Greasy side chains, charged groups and exposed backbone sit side by side at this site on a Bacillota thioredoxin. All are in contact with water, and a binder has to offer each something worth the exchange. The candidate here is a 117-residue nanobody. Every structure and binding outcome below is computed, with nothing measured at the bench.

Target: MTSININKEKFGQLIHKEKPVLVDFWAPWCGYCRRIGAAYEKISEEYSDILIAGKVNIDEEPQIAEAEKIEVIPTLVLYRNGKAIDSIVAPESKIMIENFINEALEK

Starting nanobody: QLQLVESGGGLVQAGGSLRLSCTASGSTNGMGWFRQGPGKEREFVASIGPDGGSIYYVDSVKGRFTISRDNAKNTLYLQMNSLKSEDTAVYYCAAEEKLRNASRLHWGKGTRVTVSS

This is the structural model for those sequences.
Amino acid sequence: MTSININKEKFGQLIHKEKPVLVDFWAPWCGYCRRIGAAYEKISEEYSDILIAGKVNIDEEPQIAEAEKIEVIPTLVLYRNGKAIDSIVAPESKIMIENFINEALEK
Amino acid sequence: QLQLVESGGGLVQAGGSLRLSCTASGSTNGMGWFRQGPGKEREFVASIGPDGGSIYYVDSVKGRFTISRDNAKNTLYLQMNSLKSEDTAVYYCAAEEKLRNASRLHWGKGTRVTVSS
Repeated sequence: MTSININKEKFGQLIHKEKPVLVDFWAPWCGYCRRIGAAYEKISEEYSDILIAGKVNIDEEPQIAEAEKIEVIPTLVLYRNGKAIDSIVAPESKIMIENFINEALEK
Repeated sequence: QLQLVESGGGLVQAGGSLRLSCTASGSTNGMGWFRQGPGKEREFVASIGPDGGSIYYVDSVKGRFTISRDNAKNTLYLQMNSLKSEDTAVYYCAAEEKLRNASRLHWGKGTRVTVSS
């Protein structure tokens, strides 16, 4: 709904866009990944004007997780102009994710 | 260091069955099976949560494969029935290692399954 499910094809397209892309790498069998899901969706709504929010289910897209060197989940990565700008591993709250986004976007 | 050891692969005729096992050296959260066929990218097959629930399958194996786990033995299973030639692949066990508020992903070396006509 507010965040989009990203497959391999869409990943390549999205990370090269002018608008920054926030990606949540997660798996259905990861309990903590599911518990922060509500916070992530709220952020997806609140930040929709300045970034695209998406999710990569590493069960369905293991090749993306491998290429991006994701060894721990959940991991959020912010992309811009084809590059990973910054990442946060296992954020504990909505506020931590917000601070991560704001700091990573720098201004 | 969490280690995953797969077993149970082999050569089987189409329509046959195999049971794969994966034994973990320590505590895990979720576990799953992935596979890589000749000339293909690795794909998800099935996953199961730490309590034996939250089971997911890729559509192509639904009704034919059954994932299960025995936590007393730290062992993950994949019962593969009604095997088809397109199921030929190296099957990889995956497991998440419990961390505080996170999971580290681990992979086995794989076990080969060959389905002959």

Numbering runs sequentially along each chain, without an antibody scheme. All swaps are in the binder, and each mutant is compared with the parent sequence, meaning the best design so far.

Q: How does p.Ser47Thr+p.Tyr56Arg+p.Glu96Lys+p.Leu105Phe stack up against the starting nanobody?

A: Behind it in predicted binding. Neither settles convincingly on the target, so no contacts explain the difference. The start remains the parent sequence.

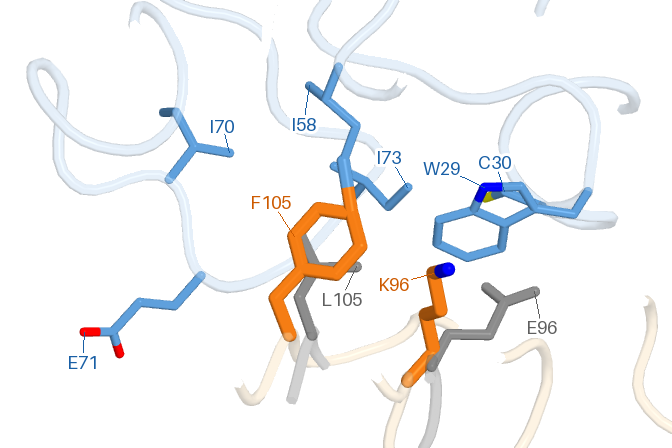
The p.Leu105Phe and p.Glu96Lys swaps near target Trp29, Ile58 and Glu71, with old side chains gray, new ones orange and target residues blue. Dashes in these pictures mark polar contacts in a single prediction; the text goes by what most predictions agree on, which may be fewer bonds.

Q: What effect does p.Glu97Arg+p.Asn101Ile+p.Ala102Ser+p.Arg104Ile have?

A: An unfavourable one: predicted binding suffers. These swaps rework CDR3, the binder's third antigen-binding loop, but its placement stays uncertain, and they are dropped.

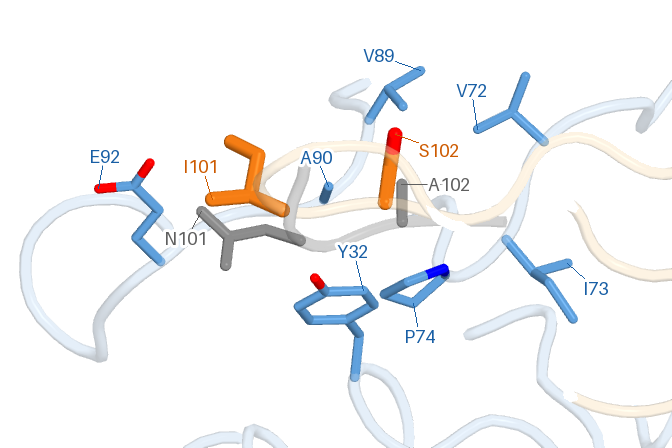
The p.Asn101Ile and p.Ala102Ser swaps near target Tyr32, Val72 and Glu92.

Q: Is p.Gly30Gln+p.Arg100Lys+p.Asn101Leu+p.Leu105Ile likely to make the binder stickier?

A: Yes, it is predicted to be stickier, and a credible complex emerges. Binder Gln30 rests on target Trp29, Lys100 makes a backbone hydrogen bond to target Tyr32, and Leu101 lies against target Tyr32 and Glu92. Binder Ile105 nestles against target Trp29 and Ile58 while pairing backbones with Glu71.

Covering exposed aromatic rings plausibly helps, though no single swap can claim the credit. All four enter the parent sequence.

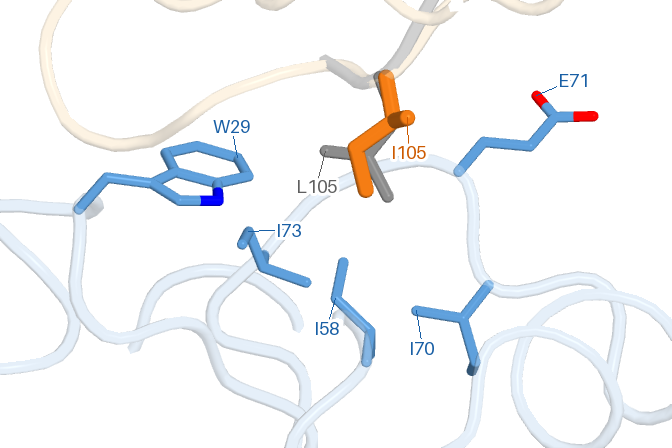
The p.Leu105Ile swap beside target Trp29, Ile58 and Glu71.

Q: Does p.Ala102Trp+p.Ser103Val make the binder stick better?

A: No, modelled binding is far worse. In the parent sequence, Ala102 grazes target Tyr32, Val72, Ile73, Pro74 and Ala90, while Ser103 touches target Trp29 and pairs backbones with Ile73. The mutant has no reliable placement, perhaps because larger side chains prevent that close approach.

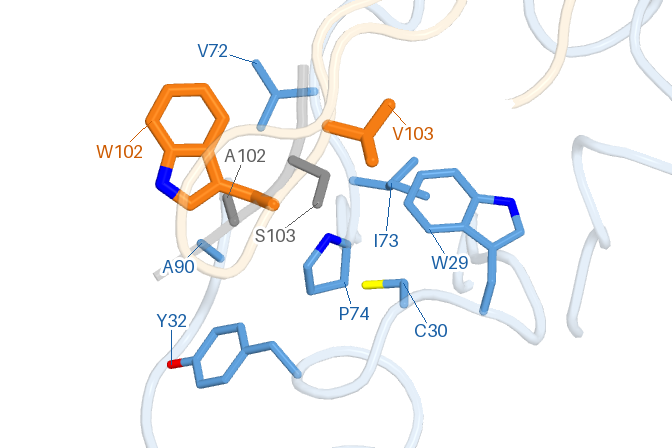
The p.Ser103Val and p.Ala102Trp swaps near target Trp29, Tyr32 and Ile73.

Q: If we introduce p.Ala102Glu, should we expect improvement?

A: No, expect a steep decline. Alanine's light contacts give way to an unresolved complex. As with tryptophan, size may be the trouble, and glutamate also brings charge into largely nonpolar surroundings.

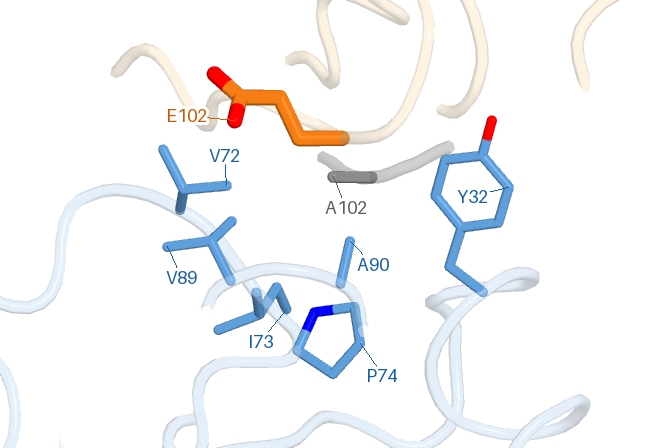
The p.Ala102Glu swap among target Tyr32, Val72, Pro74 and Ala90.

Q: How does p.Gly30Gln's position fare with a further swap, p.Gln30Asp?

A: This mutant falls far behind in predicted binding. Binder Gln30 leans on target Trp29, whereas the aspartate version finds no dependable fit. A shorter, charged side chain may cover an indole ring poorly.

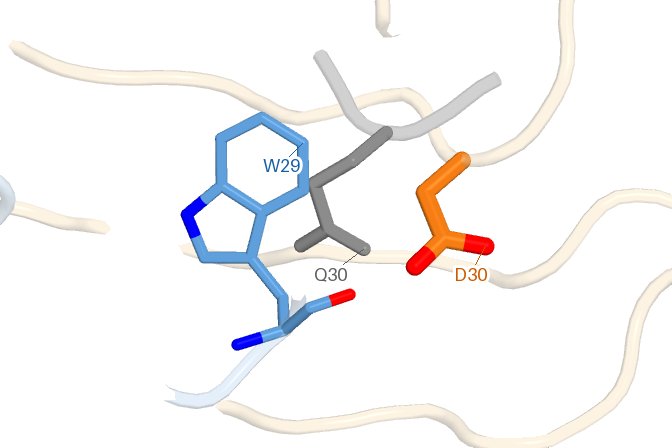
The p.Gln30Asp swap beside target Trp29.

Q: What does p.Leu101Ile do to binding?

A: Predicted binding suffers. Leucine's packing against target Tyr32 and Glu92 is replaced by an uncertain arrangement. Isoleucine is equally large but branches nearer the backbone, suggesting that shape matters here.

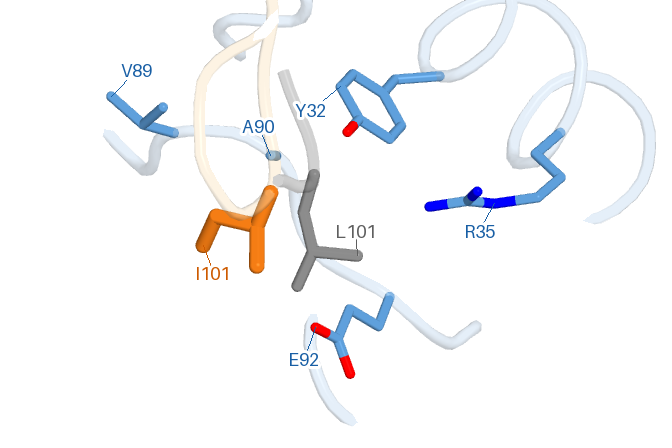
The p.Leu101Ile swap near target Tyr32, Arg35 and Glu92.

Q: Is p.Leu99Gly+p.Ser103Asn likely to be stickier?

A: No, it is predicted to be much less sticky. Binder Leu99 only brushes target Tyr32 and Val72, but Ser103 hydrogen-bonds to the backbone of target Ile73. The mutant cannot be placed with confidence. Glycine may loosen the loop, or asparagine may crowd it.

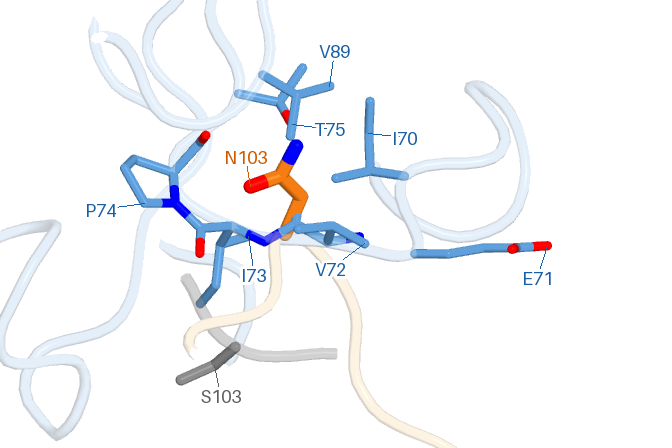
The p.Ser103Asn swap, with the mutant laid onto the parent sequence's pose, near target Val72, Ile73 and Pro74.

Q: Does p.Arg104Tyr give a better grip?

A: No, computed binding is far worse. Binder Arg104 forms a salt bridge with target Glu71 and lies along Val72. Tyrosine lacks the positive charge and flexible stem, which may be why no clear complex forms.

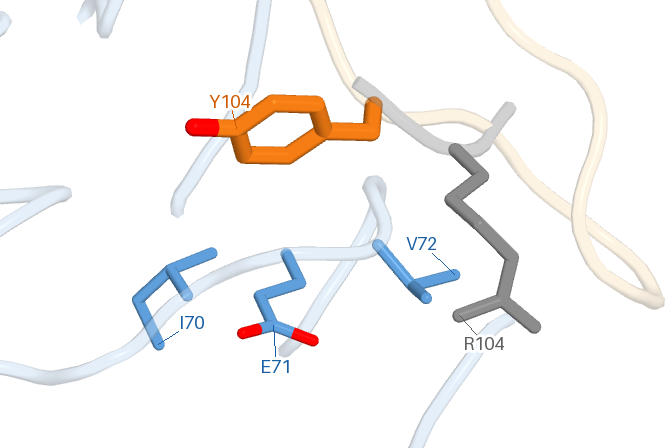
The p.Arg104Tyr swap near target Ile70, Glu71 and Val72.

Q: Should we expect p.Ser54Asn+p.Leu101Tyr to improve the binder?

A: Yes, improvement is expected, and both swaps carry forward. Binder Tyr101 keeps leucine's partners, target Tyr32 and Glu92, and a ring with a polar tip may suit that aromatic and acidic pair. Position 54 makes no lasting contact before or after, though its contribution cannot be excluded.

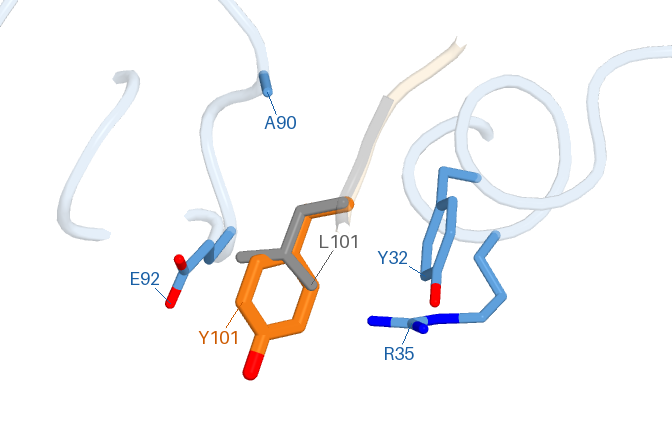
The p.Leu101Tyr swap near target Tyr32, Arg35 and Glu92.

Q: How does p.Gln30Ser+p.Lys100Glu+p.Tyr101Asn+p.Arg104Tyr compare with the parent sequence?

A: Far behind it, by prediction. The replaced residues touch target Trp29, Tyr32, Glu92 and Val72, and no trustworthy interface remains. Smaller side chains at 30 and 101, or the lost positive charges, could be responsible.

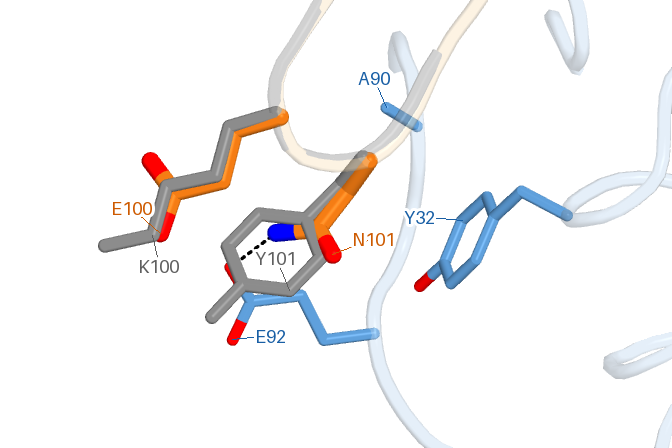
The p.Tyr101Asn and p.Lys100Glu swaps near target Tyr32, Ala90 and Glu92.

Q: How would you characterise the effect of p.Asn29Gly?

A: Strongly favourable: predicted binding improves greatly, and the swap is kept. Neither residue holds a steady contact with the target, so contacts do not explain the gain. Glycine's backbone freedom might help position neighbouring binder Gln30.

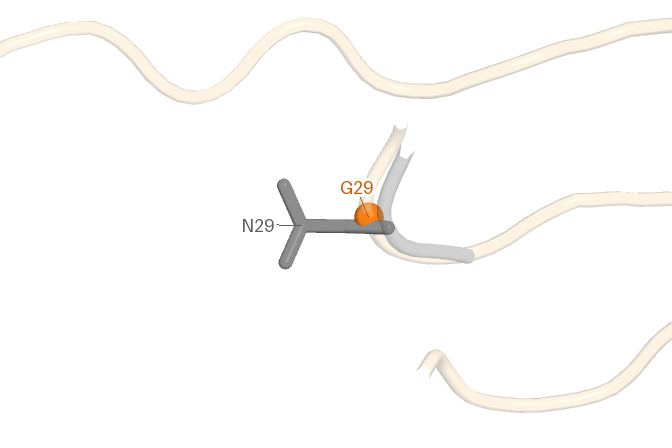
The p.Asn29Gly swap, with no target residue close enough to draw.

Q: Is p.Gln30Asn likely to add stickiness?

A: No, the prediction is far less sticky. Asparagine still touches target Trp29, so the contacts alone miss the cause. It carries the same amide on a chain one carbon shorter, hinting that reach matters.

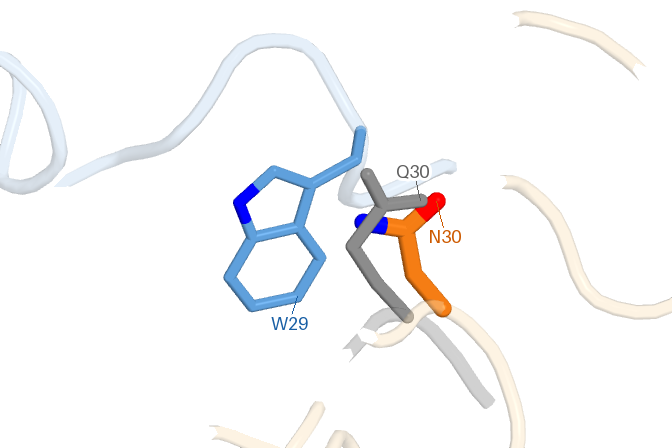
The p.Gln30Asn swap beside target Trp29.

Q: Does p.Leu99Trp help the binder hold on?

A: No, modelled binding is much worse. Tryptophan turns a glancing touch on target Val72 into real packing, but binder Tyr101 loses its packing against target Tyr32. The bulky ring may shift the loop and sacrifice the more valuable contact.

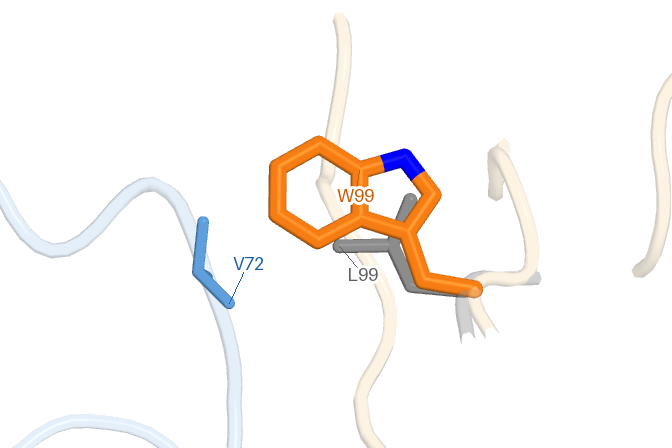
The p.Leu99Trp swap beside target Val72.

Q: If we introduce p.Gly29Asp+p.Gln30Ser, should the binder improve?

A: No, expect a large decline. Binder Gly29 has no steady partner, while Gln30 sits against target Trp29, and with both replaced the binding mode becomes unclear. Reduced flexibility and shorter reach are both possible causes.

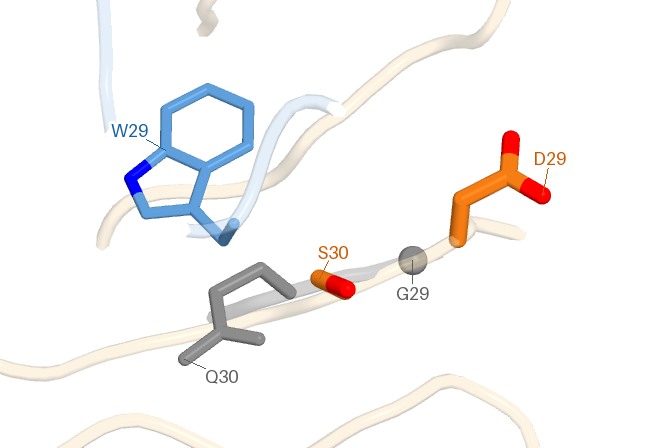
The p.Gln30Ser and p.Gly29Asp swaps with target Trp29.

Q: Where does p.Tyr101Phe+p.Ser103Gly+p.Arg104His+p.Ile105Leu stand against the parent sequence?

A: Far behind in computed binding. This stretch normally pairs backbones with target Ile73 and Glu71, forms a salt bridge with Glu71, and covers Trp29 and Tyr32. The mutant has no convincing fit, even though some swaps look mild, and none can be singled out.

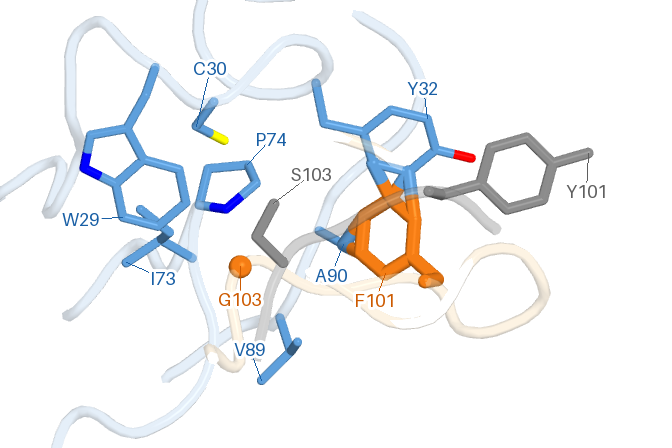
The p.Tyr101Phe and p.Ser103Gly swaps near target Trp29, Tyr32 and Ile73.

Q: What is the effect of p.Tyr56Ile?

A: Favourable: predicted binding improves, and the swap joins the parent sequence. Neither tyrosine nor the smaller isoleucine consistently touches the target from this spot near CDR2, so contacts leave the gain unexplained.

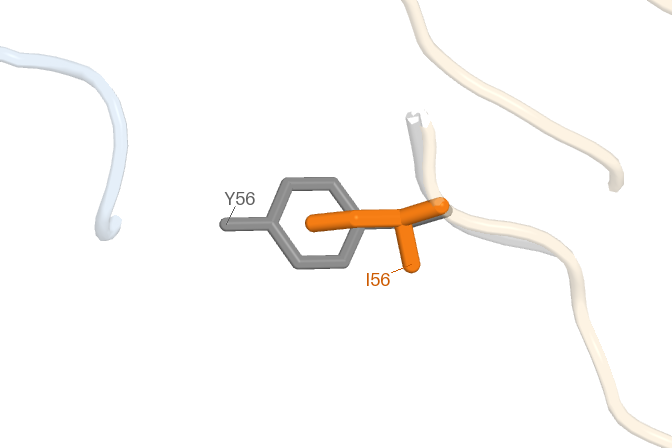
The p.Tyr56Ile swap, with no target residue near enough to show.

Q: Is p.Gln30Asp+p.Lys100Arg+p.Tyr101Ile+p.Arg104Ile likely to make the binder stickier?

A: No, it is predicted to be far less sticky. Packing against target Trp29, Tyr32, Glu92 and Val72 gives way to an undefined complex. Aspartate at 30 and isoleucine at 101 each hurt alone in earlier mutants, so both are suspects.

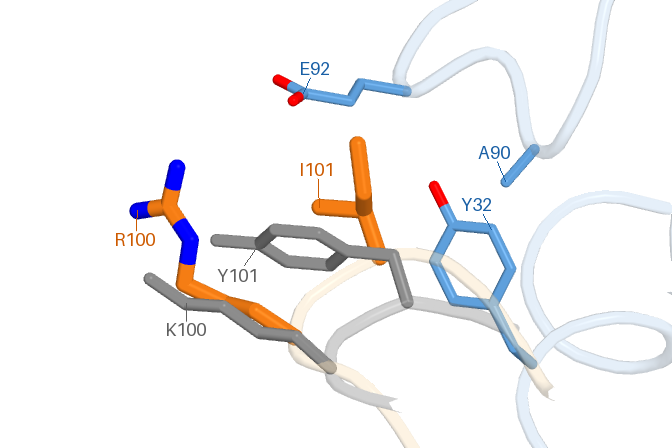
The p.Tyr101Ile and p.Lys100Arg swaps near target Tyr32, Ala90 and Glu92.

The best design overall carries p.Asn29Gly+p.Gly30Gln+p.Ser54Asn+p.Tyr56Ile+p.Arg100Lys+p.Asn101Tyr+p.Leu105Ile. It is predicted to bind far better than the start, with a confidently modelled interface.

Final nanobody: QLQLVESGGGLVQAGGSLRLSCTASGSTGQMGWFRQGPGKEREFVASIGPDGGNIIYVDSVKGRFTISRDNAKNTLYLQMNSLKSEDTAVYYCAAEEKLKYASRIHWGKGTRVTVSS

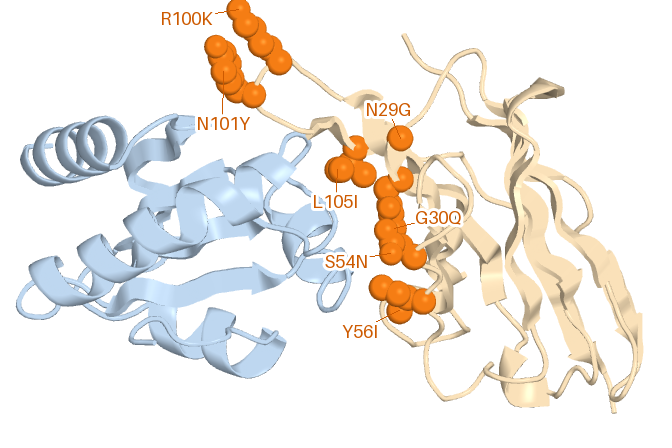
The whole final complex, with the target pale blue, the binder pale orange and side chains that differ from the start as orange spheres.

The predictions favour a binder that pairs with this target's backbone and covers its aromatic rings. Binder Ser103 and Ile105 provide the pairing, with target Ile73 and Glu71, and join Gln30 and Glu96 around target Trp29. Binder Lys100 and Tyr101 engage target Tyr32. Framework residues, never varied here, extend the interface: binder Phe34 and Phe44 meet target Asp59, while binder Glu41 and Arg42 form salt bridges with target Lys8 and Glu66, respectively.

The preferred binder side chains are a long neutral amide at 30, tyrosine at 101, small residues at 102 and 103, arginine at 104 and a branched hydrophobe at 105. Gly29 and Ile56 help without steady target contact. The predictions argue against shortening Gln30, adding bulk at 99, 102 or 103, placing an acid at 102, or giving up Arg104.